Designing a nanobody against a MORN repeat protein

How can a binder grip a surface where oily aromatic rings lie beside acidic side chains? Rings favor nonpolar company, while carboxylates are costly to bury without a polar partner. This site on a MORN repeat protein from Microbacterium barkeri presents both. The structures and binding effects described here all come from computation, not measurement.

Target sequence: MSRPLPEQEALAVPDGVYYAVFDDQGEPGTPLSQRGIFTTWTFEGAAVDFGEFECTEERPLFERSGEIVGQSVRWNSYDGETPILTPHEDGSVGVEDMYDTFVLFPDGSPEADDVKARVAANPACAG

Starting nanobody: DVQLQASGGGSVQAGGSLRLSCVASQNIFFFINGGWYRQVPGSQRERVALINDDDKSNAGSVEGRFTISRDNAKNSIYLQMNNLKPEDSAVYYCRAAFYRAYWGQGTQVTVSS

Computed backbone of the complex, before any changes:
């Protein structure tokens, strides 16, 4: 290795909005699997904004901000959890922490379009 | 996996009060994104109250009769329900969200007139 490992340098994730896709949509009987809930992560340089939305992106149910430190995200209002990011060659980003593993797909990808279509088709989401 | 245990439901006369509790089965340092929802059979689930992790919370109920609160030391959220009416009868579900939602199994609230 001709240079130090980038443990303190922020991992470079292309700027933009990414849609989270989970392997499961919750267990059978999970009440909100039928609602148009989705989450996005927005990257701008090392800055990260997480939002959880219901039906539209205008007002989140929950939001959180943080920054990339090395390969992890440090959340500004929460200091216990530091998910690890793994960029993929297709432009998606793997996310792994002690509770979950999932993938972020950039806006414009087929997977992001599938999330939007699921939300738009949900009867609970008028319009 | 994280599991949520809801409790505190039961039968009460109209005008009464109940306090629902929801505790996580594992050490999630706090309920960062908590909420309560309710559902009667045959109806869509209704959001009752949400609570966030900072000063930007959406605390409180839609109708002003229900109040959500959090106790991070007990890894719990609560729903204080006052002046209960028969139309408040439902199964109440607690919710915690991290990067995805976690749900309790529900607790039945029955309000008799």
């Amino acid at each position: 290795m001709s240079r130090p490992l980038p443990e303190q340098e922020a991992l470079a994730v292309p700027d933009g909005v990414y849609y989270a896709v989970f392997d499961d949509q919750g267990e059978p009987g999970t009440p909100l699997s039928q609602r148009g809930i989705f989450t996005t992560w927005t990257f701008e340089g090392a800055a990260v904004d997480f939002g959880e939305f219901e039906c539209t992106e205008e007002r989140p149910l929950f939001e959180r901000s943080g920054e990339i430190v090395g390969q992890s995200v440090r959340w500004n209002s929460y200091d216990g959890e530091t998910p690890i990011l793994t960029p993929h060659e297709d432009g998606s980003v793997g996310v792994e922490d002690m509770y979950d593993t999932f993938v972020l797909f950039p806006d414009g990808s087929p997977e992001a379009d599938d999330v939007k279509a699921r939300v738009a088709a949900n009867p609970a989401c008028a319009g | 996996d994280v599991q949520l245990q809801a409790s505190g439901g039961g039968s009460v006369q109209a005008g009464g009060s109940l306090r629902l509790s929801c505790v996580a089965s594992q050490n999630i340092f706090f309920f960062i994104n908590g909420g309560w929802y309710r559902q009667v059979p045959g109806s869509q689930r209704e959001r009752v109250a949400l609570i966030n992790d900072d000063d930007k919370s959406n605390a409180g109920s839609v109708e002003g009769r229900f109040t959500i609160s959090r106790d991070n030391a007990k890894n719990s959220i609560y729903l204080q329900m006052n002046n209960l009416k028969p139309e408040d009868s439902a199964v109440y579900y607690c919710r915690a969200a991290f990067y995805r939602a976690y749900w309790g199994q529900g607790t039945q609230v029955t309000v008799s007139s």

Numbering runs sequentially along each chain, without an antibody scheme. Mutations are always in the binder, and each mutant is compared with the parent sequence, the best design so far. Initially, binder Y99 in CDR3 nestles among target W41, W75, P83, D97 and F102, hydrogen bonding to W75, while binder R100 pairs with target D24 and D100.

What follows from I to V at position 28, I to T at 32, G to R at 34 and Y to L at 99?

Prediction: Affinity is expected to fall, so the parent stays. The mutant cannot be placed reliably. Leucine may fill the aromatic pocket less well than tyrosine, though the other mutations could contribute.

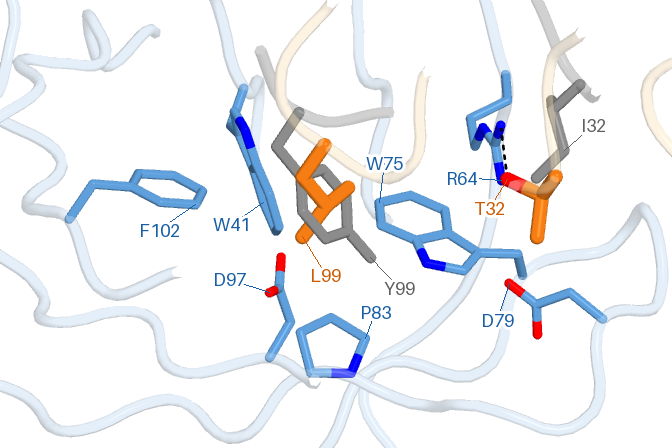
Y to L at 99 and I to T at 32 near target W41, W75 and F102, with old side chains gray, new ones orange and target residues blue. Only one of the repeated predictions is pictured each time, with dashes for its possible hydrogen bonds; the description keeps to bonds found in a majority of the models.

What about N to Y at position 52, N to F at 58, R to W at 95 and F to Y at 98?

Prediction: This set is expected to reduce affinity sharply and is dropped. No dependable pose emerges. Tryptophan cannot reproduce the salt bridge from binder R95 to target E52, which is one possible cause.

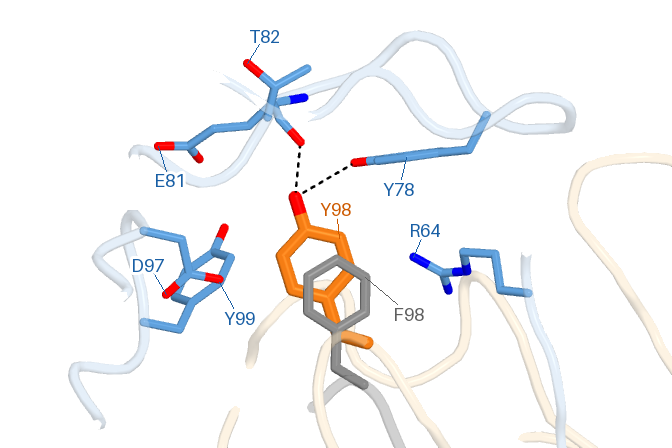
F to Y at 98 near target Y78, E81 and D97.

How does the binder respond to I to F at position 32 and F to R at 98?

Prediction: The pair is expected to enhance affinity and becomes the parent. Binder F98 lay against target Y78 and E81. Arginine instead forms a salt bridge with target D97 and a hydrogen bond to the E81 backbone, plausibly suiting this acidic edge. In CDR1, residue 32 trades target Y78 for target Y99.

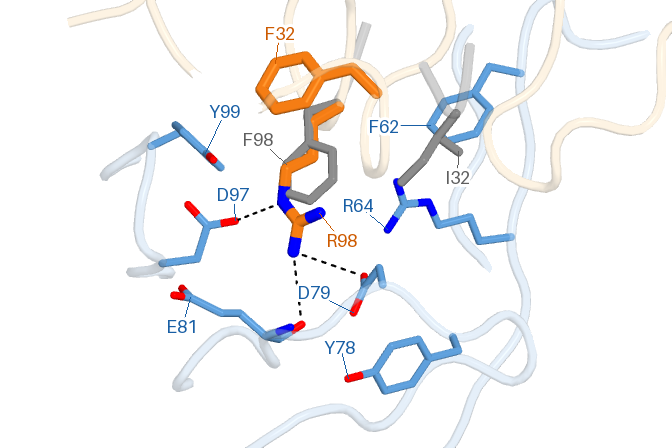
F to R at 98 and I to F at 32 near target Y78, E81, D97 and Y99.

Suppose we make F to K at position 30 and Y to R at 99?

Prediction: A large loss of affinity is expected, and the parent stands. The binding geometry is uncertain. Binder F30 only grazed target Y78, so the likelier cause is replacing a well-enclosed ring at 99 with a charged side chain.

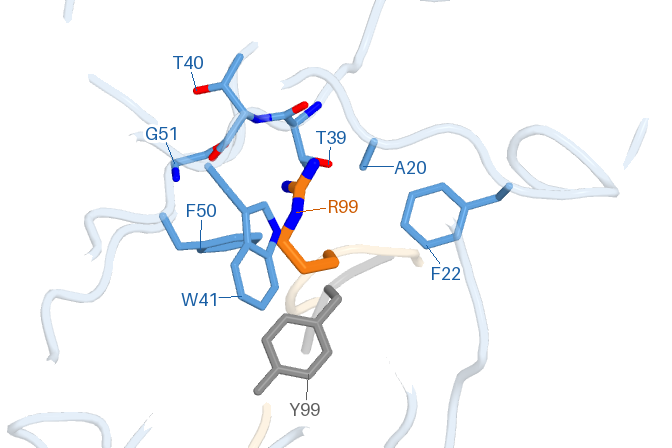
Y to R at 99, overlaid on the parent's pose, near target F22, W41 and F50.

What comes of F to L at position 32, L to V at 50 and R to K at 98?

Prediction: These mutations are expected to reduce affinity and are not kept. Lysine preserves arginine's links to target D97 and E81, but the smaller residues 32 and 50 lose hold of target Y99 and L61, respectively. The binder shifts, and its R47 no longer pairs with target E54. Lost packing may matter more than the choice of cation.

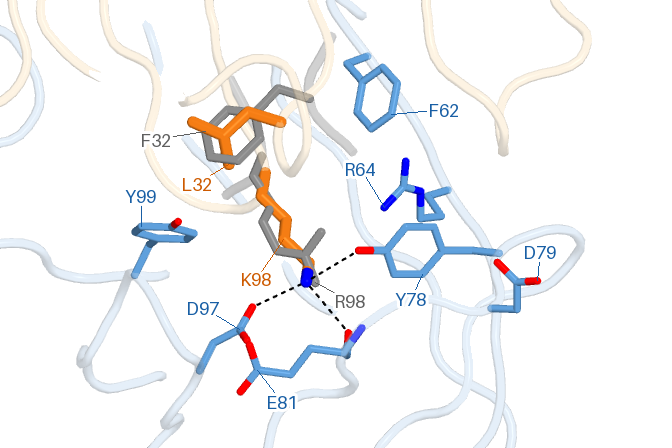
R to K at 98 and F to L at 32 near target Y78, E81 and D97.

And A to R at position 97 with R to M at 100?

Prediction: Much weaker binding is expected, so the parent remains. No trustworthy complex forms. Methionine cannot keep the salt bridge to target D24, and arginine may crowd the spot beside target E52 and F62.

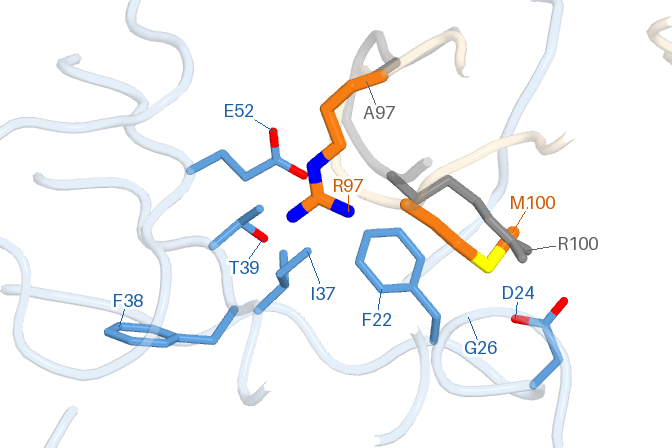
R to M at 100 and A to R at 97, overlaid on the parent's pose, near target F22, D24 and E52.

What happens with F to L at position 30 and Y to F at 99?

Prediction: Affinity is expected to stay about the same, and the parent is retained. Binder L30 makes no lasting contact. F99 occupies the same pocket without the hydrogen bond to target W75, suggesting that the ring matters more than the hydroxyl.

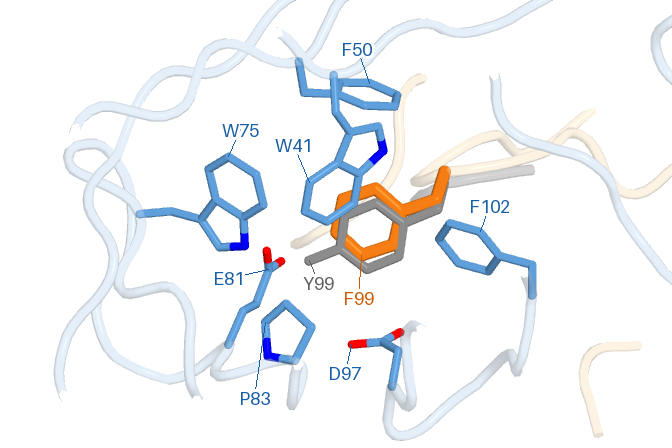
Y to F at 99 near target W41, F50, W75 and F102.

How about F to I at position 32 and R to W at 100?

Prediction: The pair is expected to reduce affinity greatly and is set aside. Its placement is unresolved. The starting binder docked with I32, so suspicion falls on tryptophan, which offers no charge to target D24.

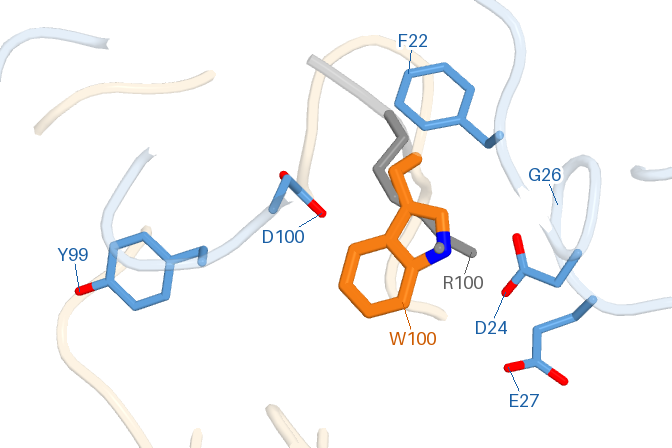
R to W at 100, overlaid on the parent's pose, near target F22, D24 and D100.

What do F to L at position 32, N to F at 33 and R to F at 98 do?

Prediction: Lower affinity is expected, leaving the parent in place. Binder L32 loses target Y99, and residue 33 moves from target F62 to R64. F98 meets target F50, R64 and W75, while binder Y99 loses F50. The new packing apparently fails to repay these losses and arginine's missing bonds to target D97 and E81.

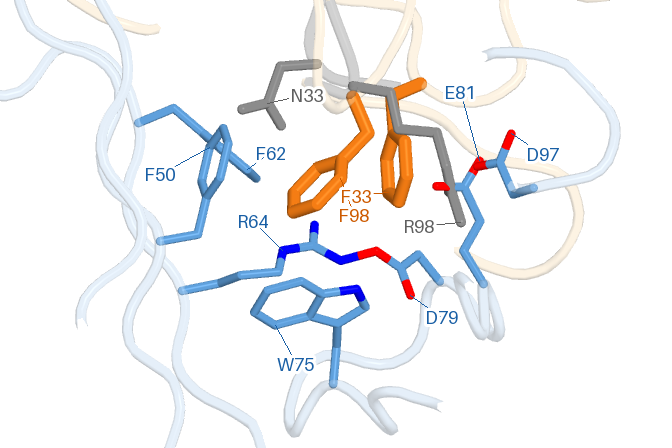
R to F at 98 and N to F at 33 near target F50, R64, W75 and D97.

What if CDR3 takes R to W at position 98, R to Y at 100 and Y to H at 102?

Prediction: Affinity is expected to drop steeply, and the mutant is discarded. It has no convincing pose. Removing both arginines probably leaves target D24 and D97 without partners, and binder Y102's hydrogen bond to target D100 is also at risk.

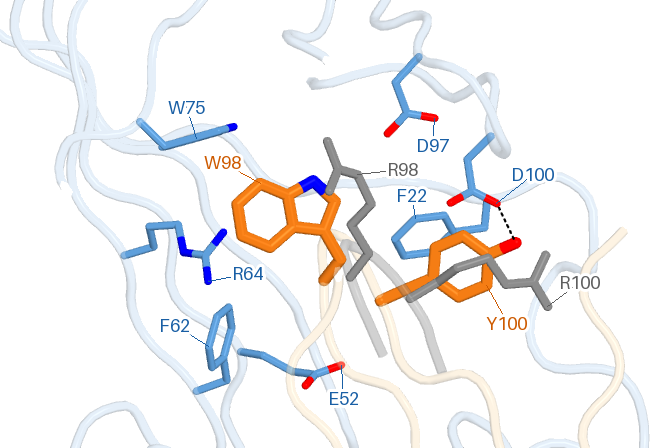
R to W at 98 and R to Y at 100 near target F22, W75, D97 and D100.

What is the effect of D to R at position 55 and A to G at 101?

Prediction: This pair is expected to enhance affinity greatly, giving a new parent. Neither new residue touches the target consistently, and binder A101 only brushed target E52, so direct contacts do not explain the gain. Elsewhere, binder F32, Q44 and R95 gain contact with target F62, P123 and I37, respectively. Glycine may let CDR3 settle, or the more positive charge may suit an acidic target.

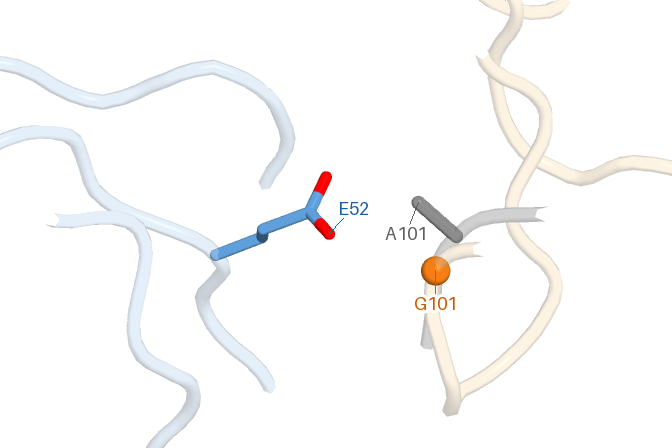
A to G at 101 near target E52.

How does F to V at position 32 fare with R to V at 100?

Prediction: The mutant is expected to bind more weakly and is not adopted. Binder V32 scarcely reaches target F62 and loses Y78. V100 still touches target F22 and D100 but gives up the salt bridges to D24 and D100. The pose moves, separating binder D53 from target R64.

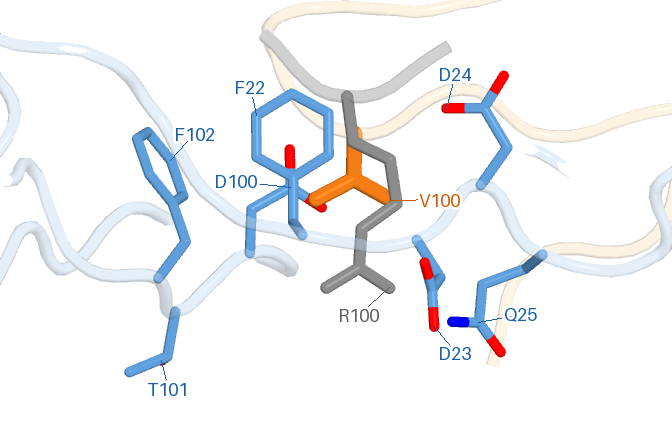
R to V at 100 near target F22, D24 and D100.

What results from Y to P at position 99 and R to I at 100?

Prediction: These are expected to reduce affinity severely, so the parent holds. No credible pose remains. The pocket ring and the neighboring charge disappear together, and proline may also distort the loop.

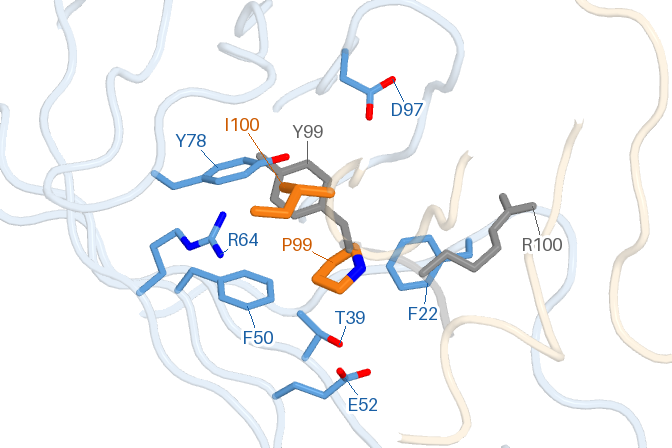
Y to P at 99 and R to I at 100 near target F22, F50 and D97.

What about F to L at position 32, R to K at 95, Y to W at 99 and Y to M at 102?

Prediction: A major decline in affinity is expected, and none is carried forward. The complex cannot be modelled with confidence. Tryptophan may be too large for the pocket, or lysine a poorer partner for target E52, but these possibilities cannot be separated.

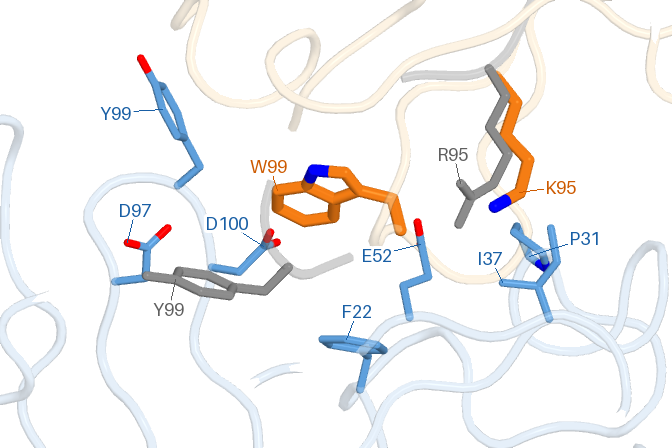
Y to W at 99 and R to K at 95, overlaid on the parent's pose, near target I37, E52 and D97.

Suppose we make N to T at position 33, G to Y at 34 and N to A at 52?

Prediction: The trio is expected to enhance affinity and enters the parent sequence. Binder T33 stays against target F62, but the asparagines' hydrogen bonds to target E52 and the L61 backbone vanish, and binder Y34 finds no stable contact. The benefit may be indirect: binder F32 now reaches target F50, F30 bonds through its backbone to target Y78, and Y37 hydrogen bonds to target E54.

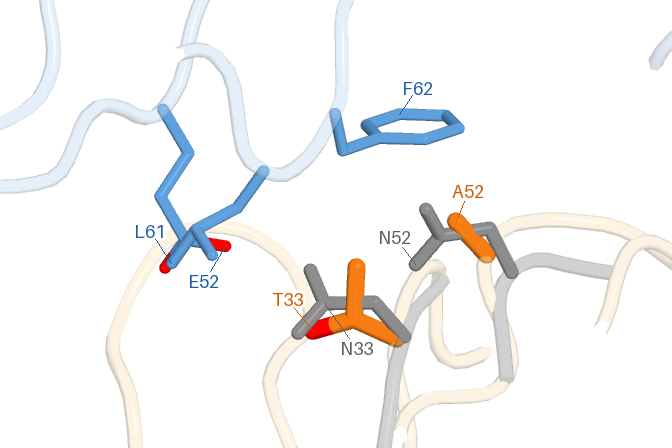
N to T at 33 and N to A at 52 near target E52, L61 and F62.

What follows from F to S at position 29, F to R at 30, F to W at 32 and Y to F at 99?

Prediction: Little change in affinity is expected, so the parent continues. Binder R30 pairs with target E81, and W32 extends its reach to target R64 and W75. These gains may be offset by lost hydrogen bonds, including those to target Y78, W75 and the E81 backbone.

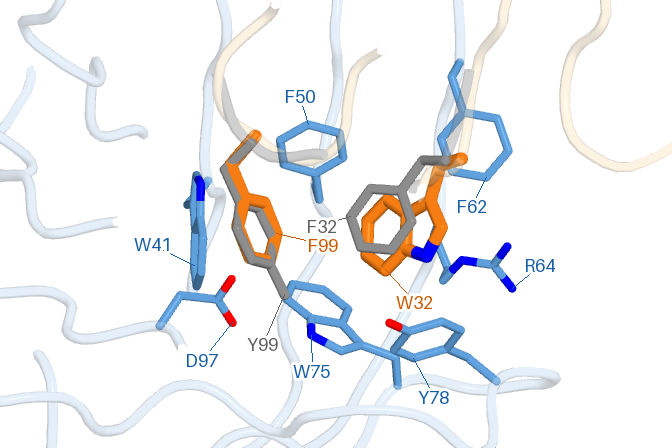
Y to F at 99 and F to W at 32 near target F50, F62, W75 and Y78.

And F to S at position 29, F to K at 30, S to D at 57 and N to Y at 58?

Prediction: Affinity is expected to rise, and this mutant becomes the parent. Binder K30 keeps the backbone bond to target Y78 and the contact with G80, adding a salt bridge to D79. The other mutated positions stay clear of the target, making lysine a plausible but unproven source of the gain. Its earlier setback probably reflected the accompanying R99.

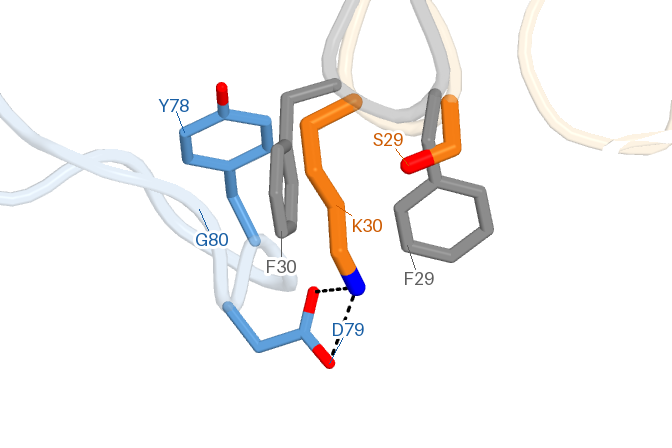
F to K at 30 and F to S at 29 near target Y78, D79 and G80.

This is the best design overall, with a confidently modelled interface and much higher predicted affinity than the start.

Final nanobody: DVQLQASGGGSVQAGGSLRLSCVASQNISKFFTYGWYRQVPGSQRERVALIADDRKDYAGSVEGRFTISRDNAKNSIYLQMNNLKPEDSAVYYCRAARYRGYWGQGTQVTVSS

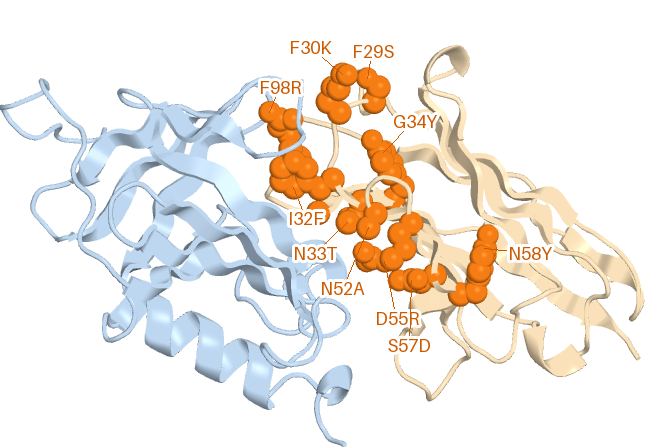
The final complex, with the target pale blue, the binder pale orange and side chains that differ from the start as orange spheres.

What does this target want? The predictions favor Y or F at binder position 99, in the pocket lined by target W41, F50, W75 and F102, and an aromatic at 32 against target F50, F62 and Y78. Around these rings they favor positive charges: binder R100 for target D24 and D100, R98 for D97, R95 for E52 and K30 for D79. Binder R47 and D53 add salt bridges to target E54 and R64. R55 with G101, and T33 with Y34 and A52, are favored as groups, with individual roles unresolved.

The predictions argue against L, R, P or W at 99, uncharged replacements for R100, and smaller aliphatic residues at 32, although each was tried only alongside other mutations. Overall, they favor snug rings on the aromatic patches and cations within reach of the surrounding acids.